# Reshaping a minibinder for ribosomal protein eS24

The binder covers a surface where a greasy patch of leucines and methionine lies beside strands rich in arginine and lysine. That surface belongs to small ribosomal subunit protein eS24 from a Candidatus Woesearchaeota archaeon.

Target sequence: MEIGKLKEIEMPLLARKRIKFDLEHPGSSTPSKQALKEEIAKKYGTKPELVAIRHIYTRFGLQKAKVIANIYEDEKTLKYLEPPKGKKSEPKKAAK

Starting binder sequence: GEEREEMEEMLARFERALRRFPPEIAREAIEEILEVAEDEDVTVEDVGEDMAEILLILEKKYAR

Predicted starting complex, target first:
């Protein structure tokens, strides 16, 4: 719901901006990745499909999370780099 | 601690890997990584992902 402690890092070599922020969501569960993408895209005047959520670190017992995301300049670069690492042949994984 | 030492070793390897690219590009890559690594909430693993992505892009752009 509310975004705080926003930190931005330009990564021009990767044609993206890295952001990290605190998320407070009193009275509800952690927002979905899609909801976060839409909120970030609205804030930066871009499209949700140019936003990738890398990590959502939740705090045990708190209505707070830390979010790390990338905002890309173009969809080609996003599709090339996301997800991180070569996830080449991941079958359906039942275990966590 | 041990995590800080691991980060320093990773940085040294990253710097060495960057030596085959133009100096201004290598400097930019280091600066980008250093800014990412300053965040206490970022793990060594997260930084390693960013390093690998930079090297991947630079290899594609500046392959020898």
């Amino acid at each position: 719901m509310e975004i705080g402690k926003l930190k931005e890092i330009e990564m021009p070599l990767l044609a993206r901006k890295r952001i990290k922020f605190d998320l407070e969501h009193p009275g509800s569960s952690t927002p979905s990745k899609q909801a976060l993408k839409e909120e970030i895209a609205k804030k930066y005047g871009t499209k949700p499909e140019l936003v990738a959520i890398r990590h959502i670190y939740t705090r045990f017992g708190l209505q707070k999370a830390k979010v790390i995301a990338n905002i890309y300049e173009d969809e080609k670069t996003l599709k090339y780099l996301e997800p991180p690492k070569g996830k080449k042949s991941e079958p359906k994984k039942a275990a966590k | 601690g041990e995590e800080r030492e691991e980060m320093e070793e990773m940085l040294a390897r990253f710097e060495r890997a960057l030596r085959r690219f133009p100096p201004e590009i290598a400097r930019e890559a280091i600066e980008e990584i250093l800014e990412v690594a300053e965040d206490e909430d970022v793990t060594v693993e997260d930084v390693g992902e960013d390093m690998a992505e930079i090297l991947l892009i630079l290899e594609k752009k500046y392959a020898r």

The 64-residue binder meets the target through its second and third helices and the loop between them. Nothing here is measured: all structures and binding effects are a model's predictions. Each step alters the running best and is compared with it.

## Step 1: A52M

Problem: Is A52M predicted to strengthen or weaken the complex?

Solution: It does neither. Neither alanine nor methionine at this third-helix position keeps steady contact with the target, so the extra length seems to go unused. The starting design stays.

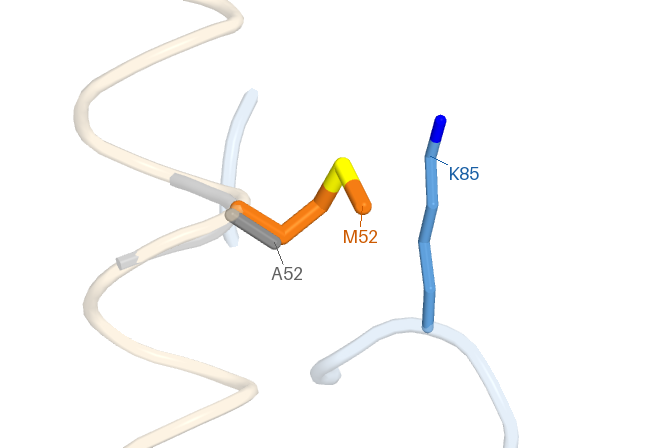
A52M near target K85, with the old side chain gray, the new one orange and target residues blue. Only one of the repeated predictions is pictured each time, with dashes for its possible hydrogen bonds; the text counts only contacts that most of the models share.

## Step 2: V36N+K60E

Problem: Does V36N+K60E make the binder less effective in the model?

Solution: Yes, far less, and both are dropped. In the second helix, valine rests against target I9 and M11, which polar asparagine only grazes. In the third, E60 adds a hydrogen bond to target Y80. Lost hydrophobic contact may outweigh that gain, though the changes are not separated.

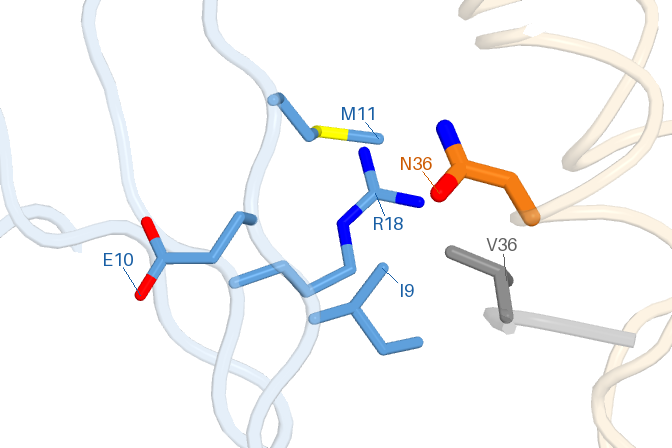
V36N beside target I9, E10, M11 and R18.

## Step 3: E35G+E53A

Problem: How would E35G+E53A change the predicted interaction?

Solution: It would weaken it, so neither is kept. Glycine, a poor helix former, gives up most of the contact with target I9. In the third helix, A53 loses the salt bridges to target R16 and R54. Either could contribute.

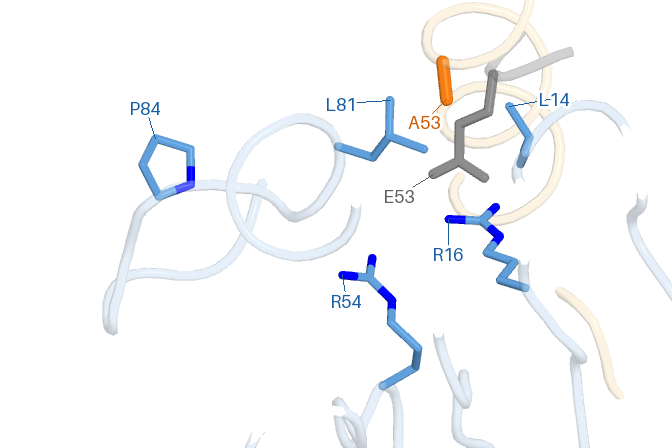
E53A among target L14, R16, R54, L81 and P84.

## Step 4: E45Y

Problem: Does E45Y strengthen or weaken the modelled complex?

Solution: Neither, and it is left out. Like the glutamate it replaces in the third helix, tyrosine finds no lasting partner on the target.

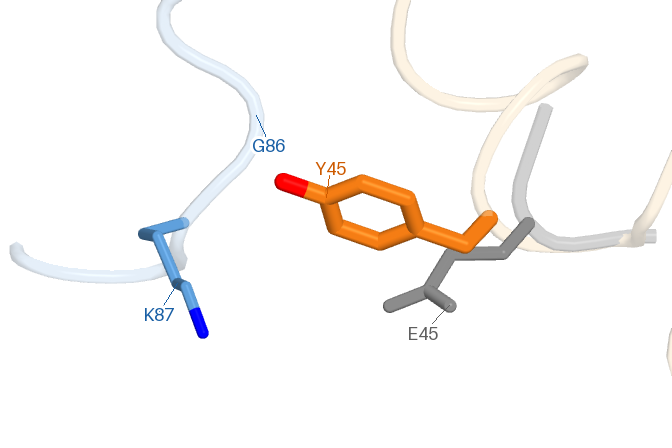
E45Y near target G86 and K87.

## Step 5: I54Y

Problem: Is I54Y expected to make the binder less effective?

Solution: No, more effective, and it joins the running best. Isoleucine in the third helix touches only target L14, whereas tyrosine reaches M11, L13 and L14. The broad ring probably covers more of the greasy patch.

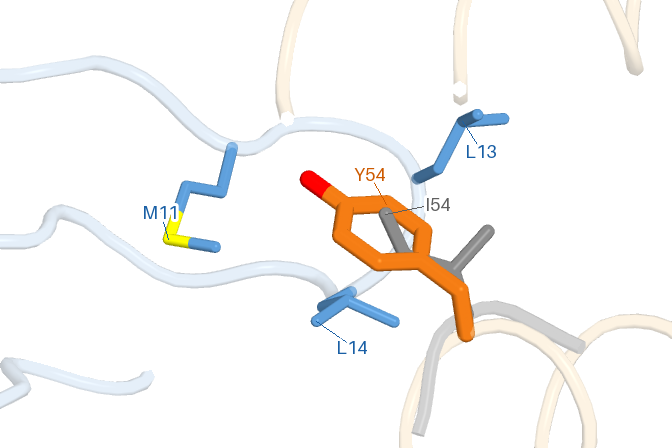
I54Y with target M11, L13 and L14.

## Step 6: V36Q+K60R

Problem: How would V36Q+K60R affect computed binding?

Solution: It would weaken it, and the pair is discarded. Q36 trades target I9 for R18, and binder Y54 loses target M11. R60 lies against target Y80 as lysine does. A polar residue at 36 again looks ill-suited, although position 60 also changes both times.

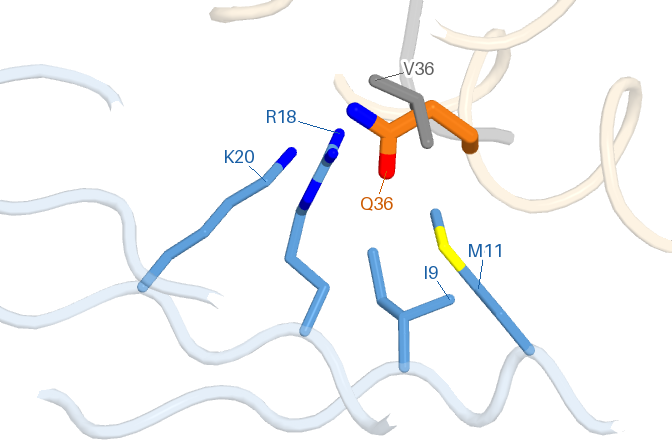
V36Q among target I9, M11, R18 and K20.

## Step 7: D50Q

Problem: Should D50Q strengthen or weaken the predicted complex?

Solution: It weakens it, so aspartate stays. From the third helix, D50 forms salt bridges with target R16, R18 and R54. Neutral glutamine manages just a hydrogen bond to R16 and contact with R18. This arginine cluster appears to want a negative charge.

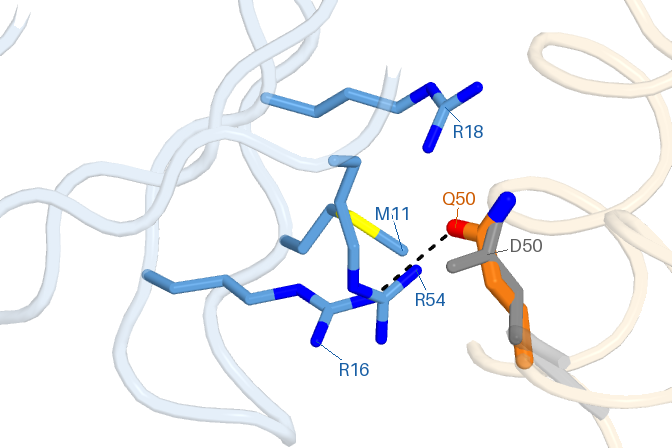
D50Q facing target M11, R16, R18 and R54.

## Step 8: E32Y+E53Q

Problem: Does E32Y+E53Q render the binder less effective, as modelled?

Solution: Yes, much less, and neither carries forward. E32 in the second helix lies along target M11, P12 and L13, while tyrosine retains only P12. Q53 replaces the salt bridges to target R16 and R54 with hydrogen bonds. This step alone cannot divide the blame.

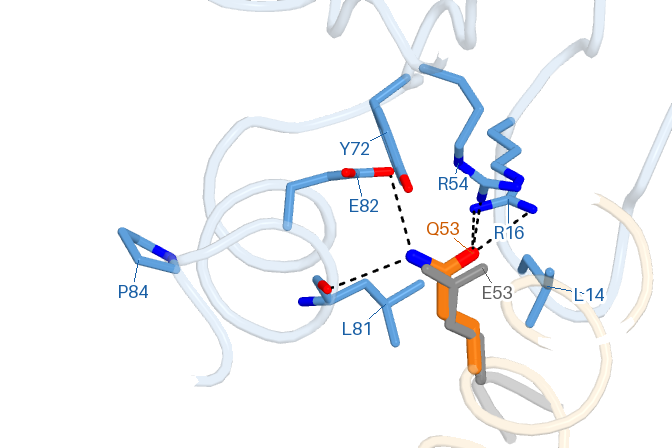
E53Q with target R16, R54, L81 and E82.

## Step 9: E53A

Problem: What would E53A alone do to the predicted interaction?

Solution: It would weaken it, and it is set aside. Alanine still touches target L81 but cannot pair with R16 or R54. With the change isolated, those lost salt bridges are the likely cause.

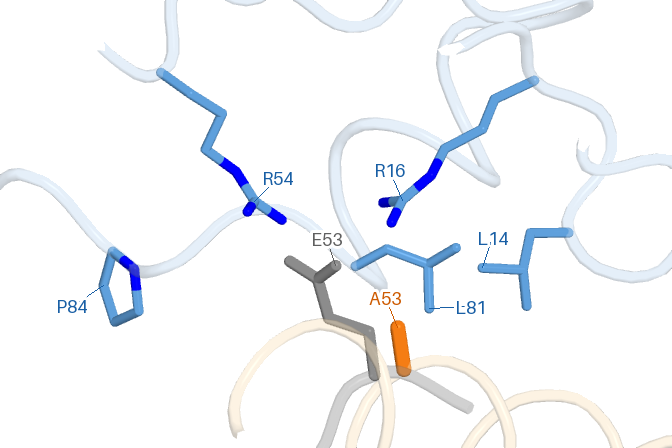
E53A beside target R16, R54 and L81.

## Step 10: D46H

Problem: Does D46H strengthen or weaken the computed complex?

Solution: It does neither and is not adopted. Histidine in the third helix preserves aspartate's hydrogen bonds to target H55 and Y57 and also leans against both. The negative charge seems dispensable here.

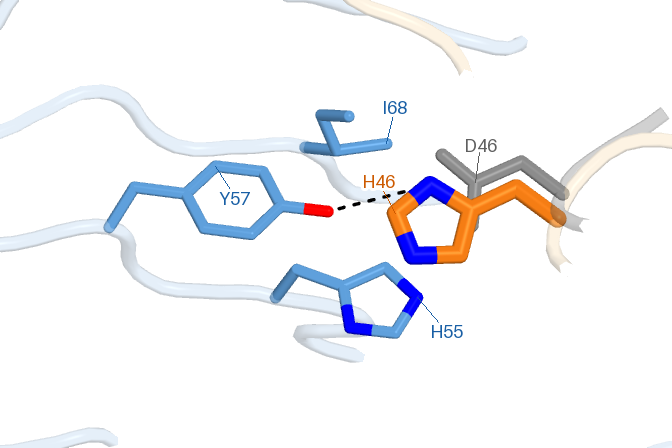
D46H next to target H55, Y57 and I68.

## Step 11: E35A

Problem: Is the binder predicted to be less effective with E35A?

Solution: No, about equally effective, and the running best stands. Alanine hardly reaches target I9, suggesting that glutamate's contact there is worth little.

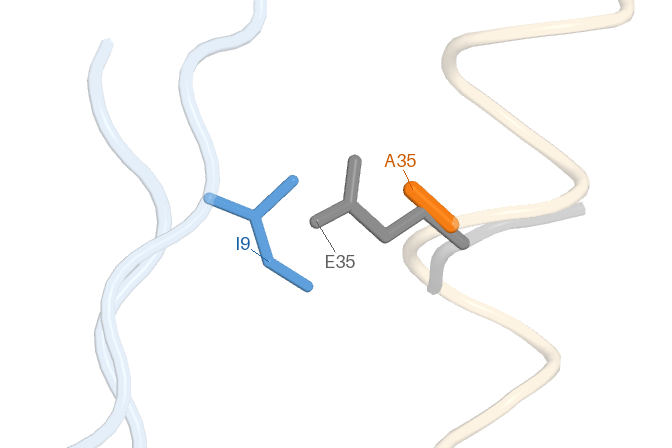
E35A near target I9.

## Step 12: E32I+D39W

Problem: How would E32I+D39W alter the modelled interaction?

Solution: It likely wouldn't, so neither is retained. I32 holds target M11 and exchanges P12 and L13 for I9. In the loop, W39 gives up a salt bridge to target K20 but spreads across K7, E8, I9, R18 and K20. Gains and losses may cancel.

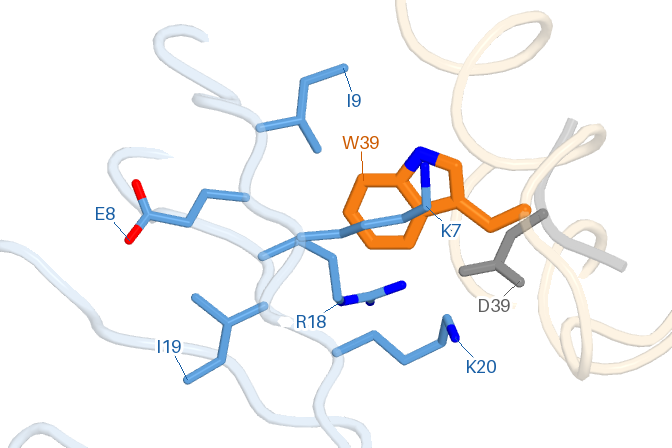
D39W against target K7, E8, I9, R18 and K20.

## Step 13: E32Y

Problem: Is E32Y alone expected to strengthen or weaken the complex?

Solution: It weakens it greatly, and glutamate stays. The model cannot place this binder reliably, so its contacts offer no explanation. Since isoleucine is tolerated in step 12, the ring's bulk is a likelier problem than the lost charge. This change could account for step 8 by itself.

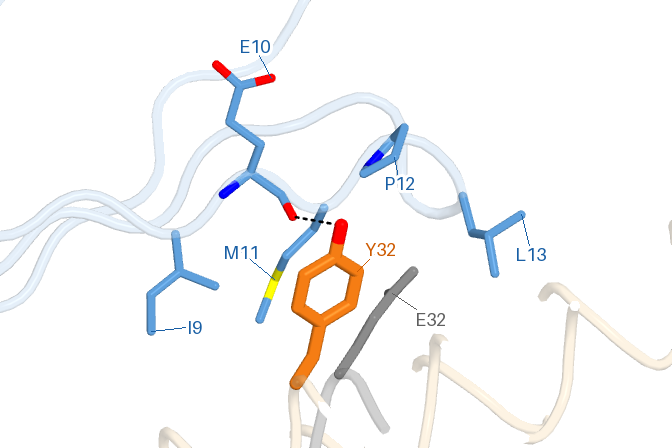
E32Y near target M11, P12 and L13.

## Step 14: E35R+E53D

Problem: Does E35R+E53D leave the binder less effective in the prediction?

Solution: No, more effective, and both enter the running best. R35 only brushes target I9 and E10. D53 keeps the salt bridges to target R16 and R54, and no longer sits close to the like-charged target E82. The shorter acid may ease repulsion, but neither change is tested alone.

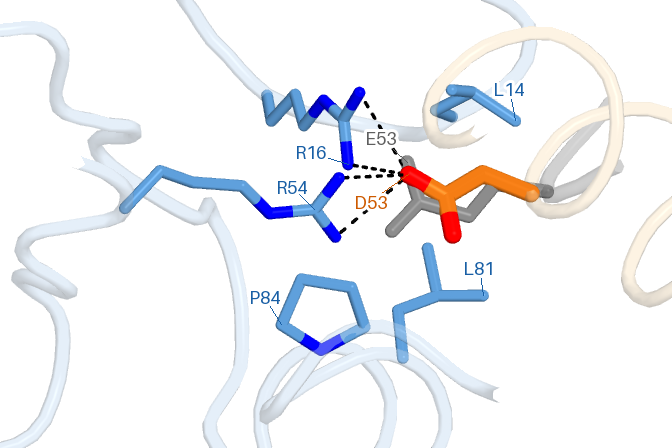
E53D among target R16, R54, L81 and P84.

## Step 15: R35A+I57A

Problem: How would R35A+I57A change computed binding?

Solution: It would weaken it, and both are dropped. A35 settles against target I9. In the third helix, I57 nestles among target L14, Y80 and L81, which alanine scarcely reaches. That lost hydrophobic filling is a plausible cause, though removing R35 may also matter.

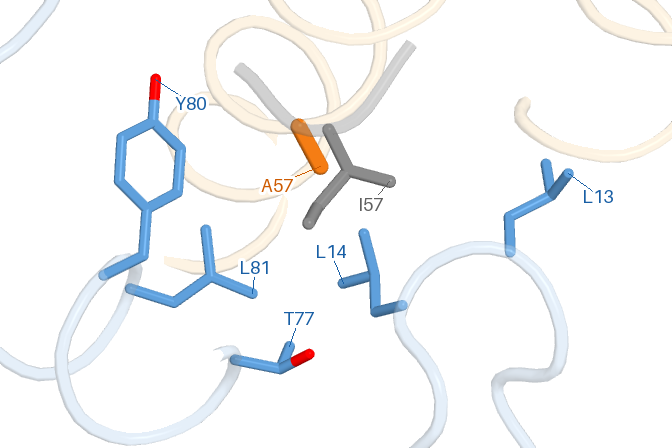
I57A facing target L14, Y80 and L81.

## Step 16: V42I

Problem: Does V42I strengthen or weaken the predicted complex?

Solution: Neither, so valine remains. The longer loop residue turns a glancing touch on target I68 into fuller contact, apparently too small a gain to matter.

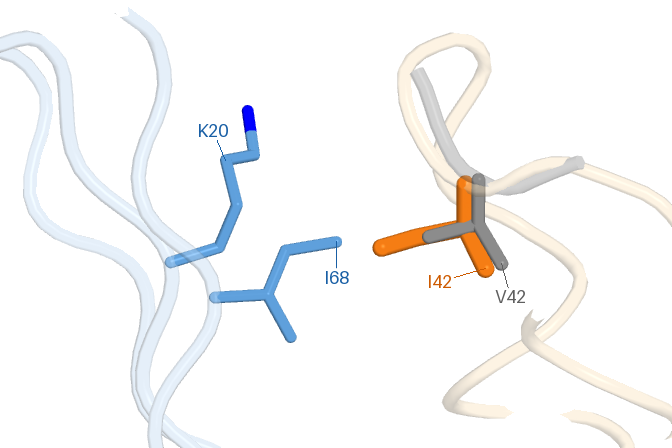
V42I beside target K20 and I68.

## Step 17: D46V+E49Q

Problem: Is D46V+E49Q modelled to make the binder less effective?

Solution: No, about as effective, and the pair is not kept. V46 swaps hydrogen bonds to target H55 and Y57 for nonpolar contact with H55 and I68. One helical turn along, Q49 keeps its hydrogen bond to target H55 but leaves P84. This region seems to accept varied chemistry.

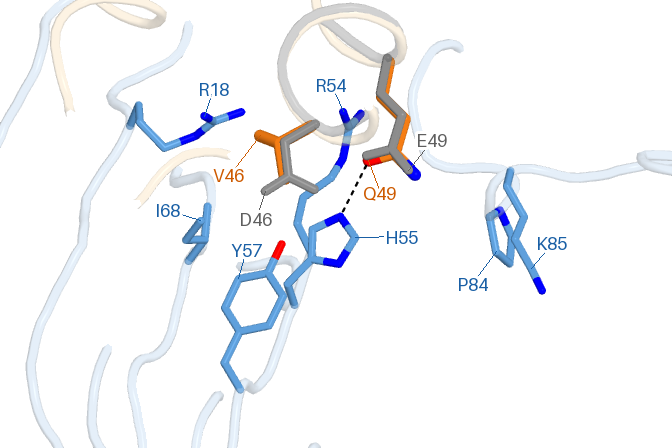
D46V+E49Q with target H55, Y57, I68 and P84.

## Step 18: D46T+L56M

Problem: How would D46T+L56M affect the expected interaction?

Solution: It likely wouldn't change it, and the running best holds. T46 hydrogen-bonds to target Y57 but no longer to H55. In the third helix, M56 keeps leucine's contacts with target L81 and K85 and adds Y80, including a backbone hydrogen bond, with no evident net benefit.

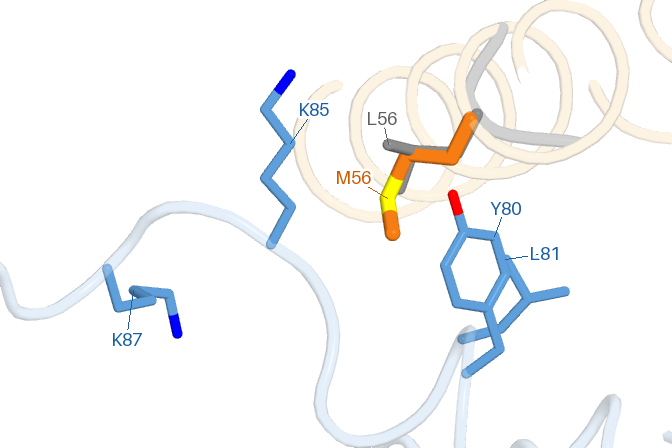
L56M alongside target Y80, L81, K85 and K87.

## The overall best design

The best design carries E35R+E53D+I54Y. It is predicted to bind far better than the start, and the model is confident of its interface.

Final binder sequence: GEEREEMEEMLARFERALRRFPPEIAREAIEEILRVAEDEDVTVEDVGEDMADYLLILEKKYAR

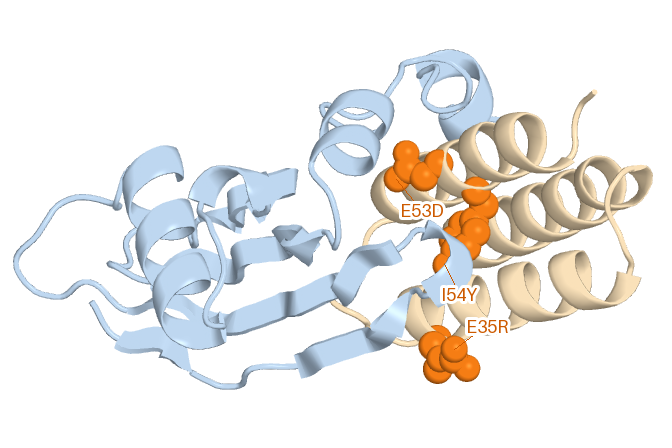
The whole final complex, with the target pale blue, the binder pale orange and side chains that differ from the start as orange spheres.

## What this target wants from a binder

The predictions favor acids at binder positions 50 and 53, facing the target's cluster of R16, R18 and R54. The best design uses aspartate at both, with 53 shortened together with E35R. They also favor hydrophobic cover: a tyrosine at binder 54 over target M11, L13 and L14 and, on evidence from paired changes, I57 against target L14, Y80 and L81 and V36 against target I9 and M11.

Binder position 46 accepts varied side chains, and the larger residues tried at 42, 45, 52 and 56 bring no predicted gain. The model argues against tyrosine at 32 and against neutralizing 50 or 53, and less certainly against polar residues at 36 or alanine at 57.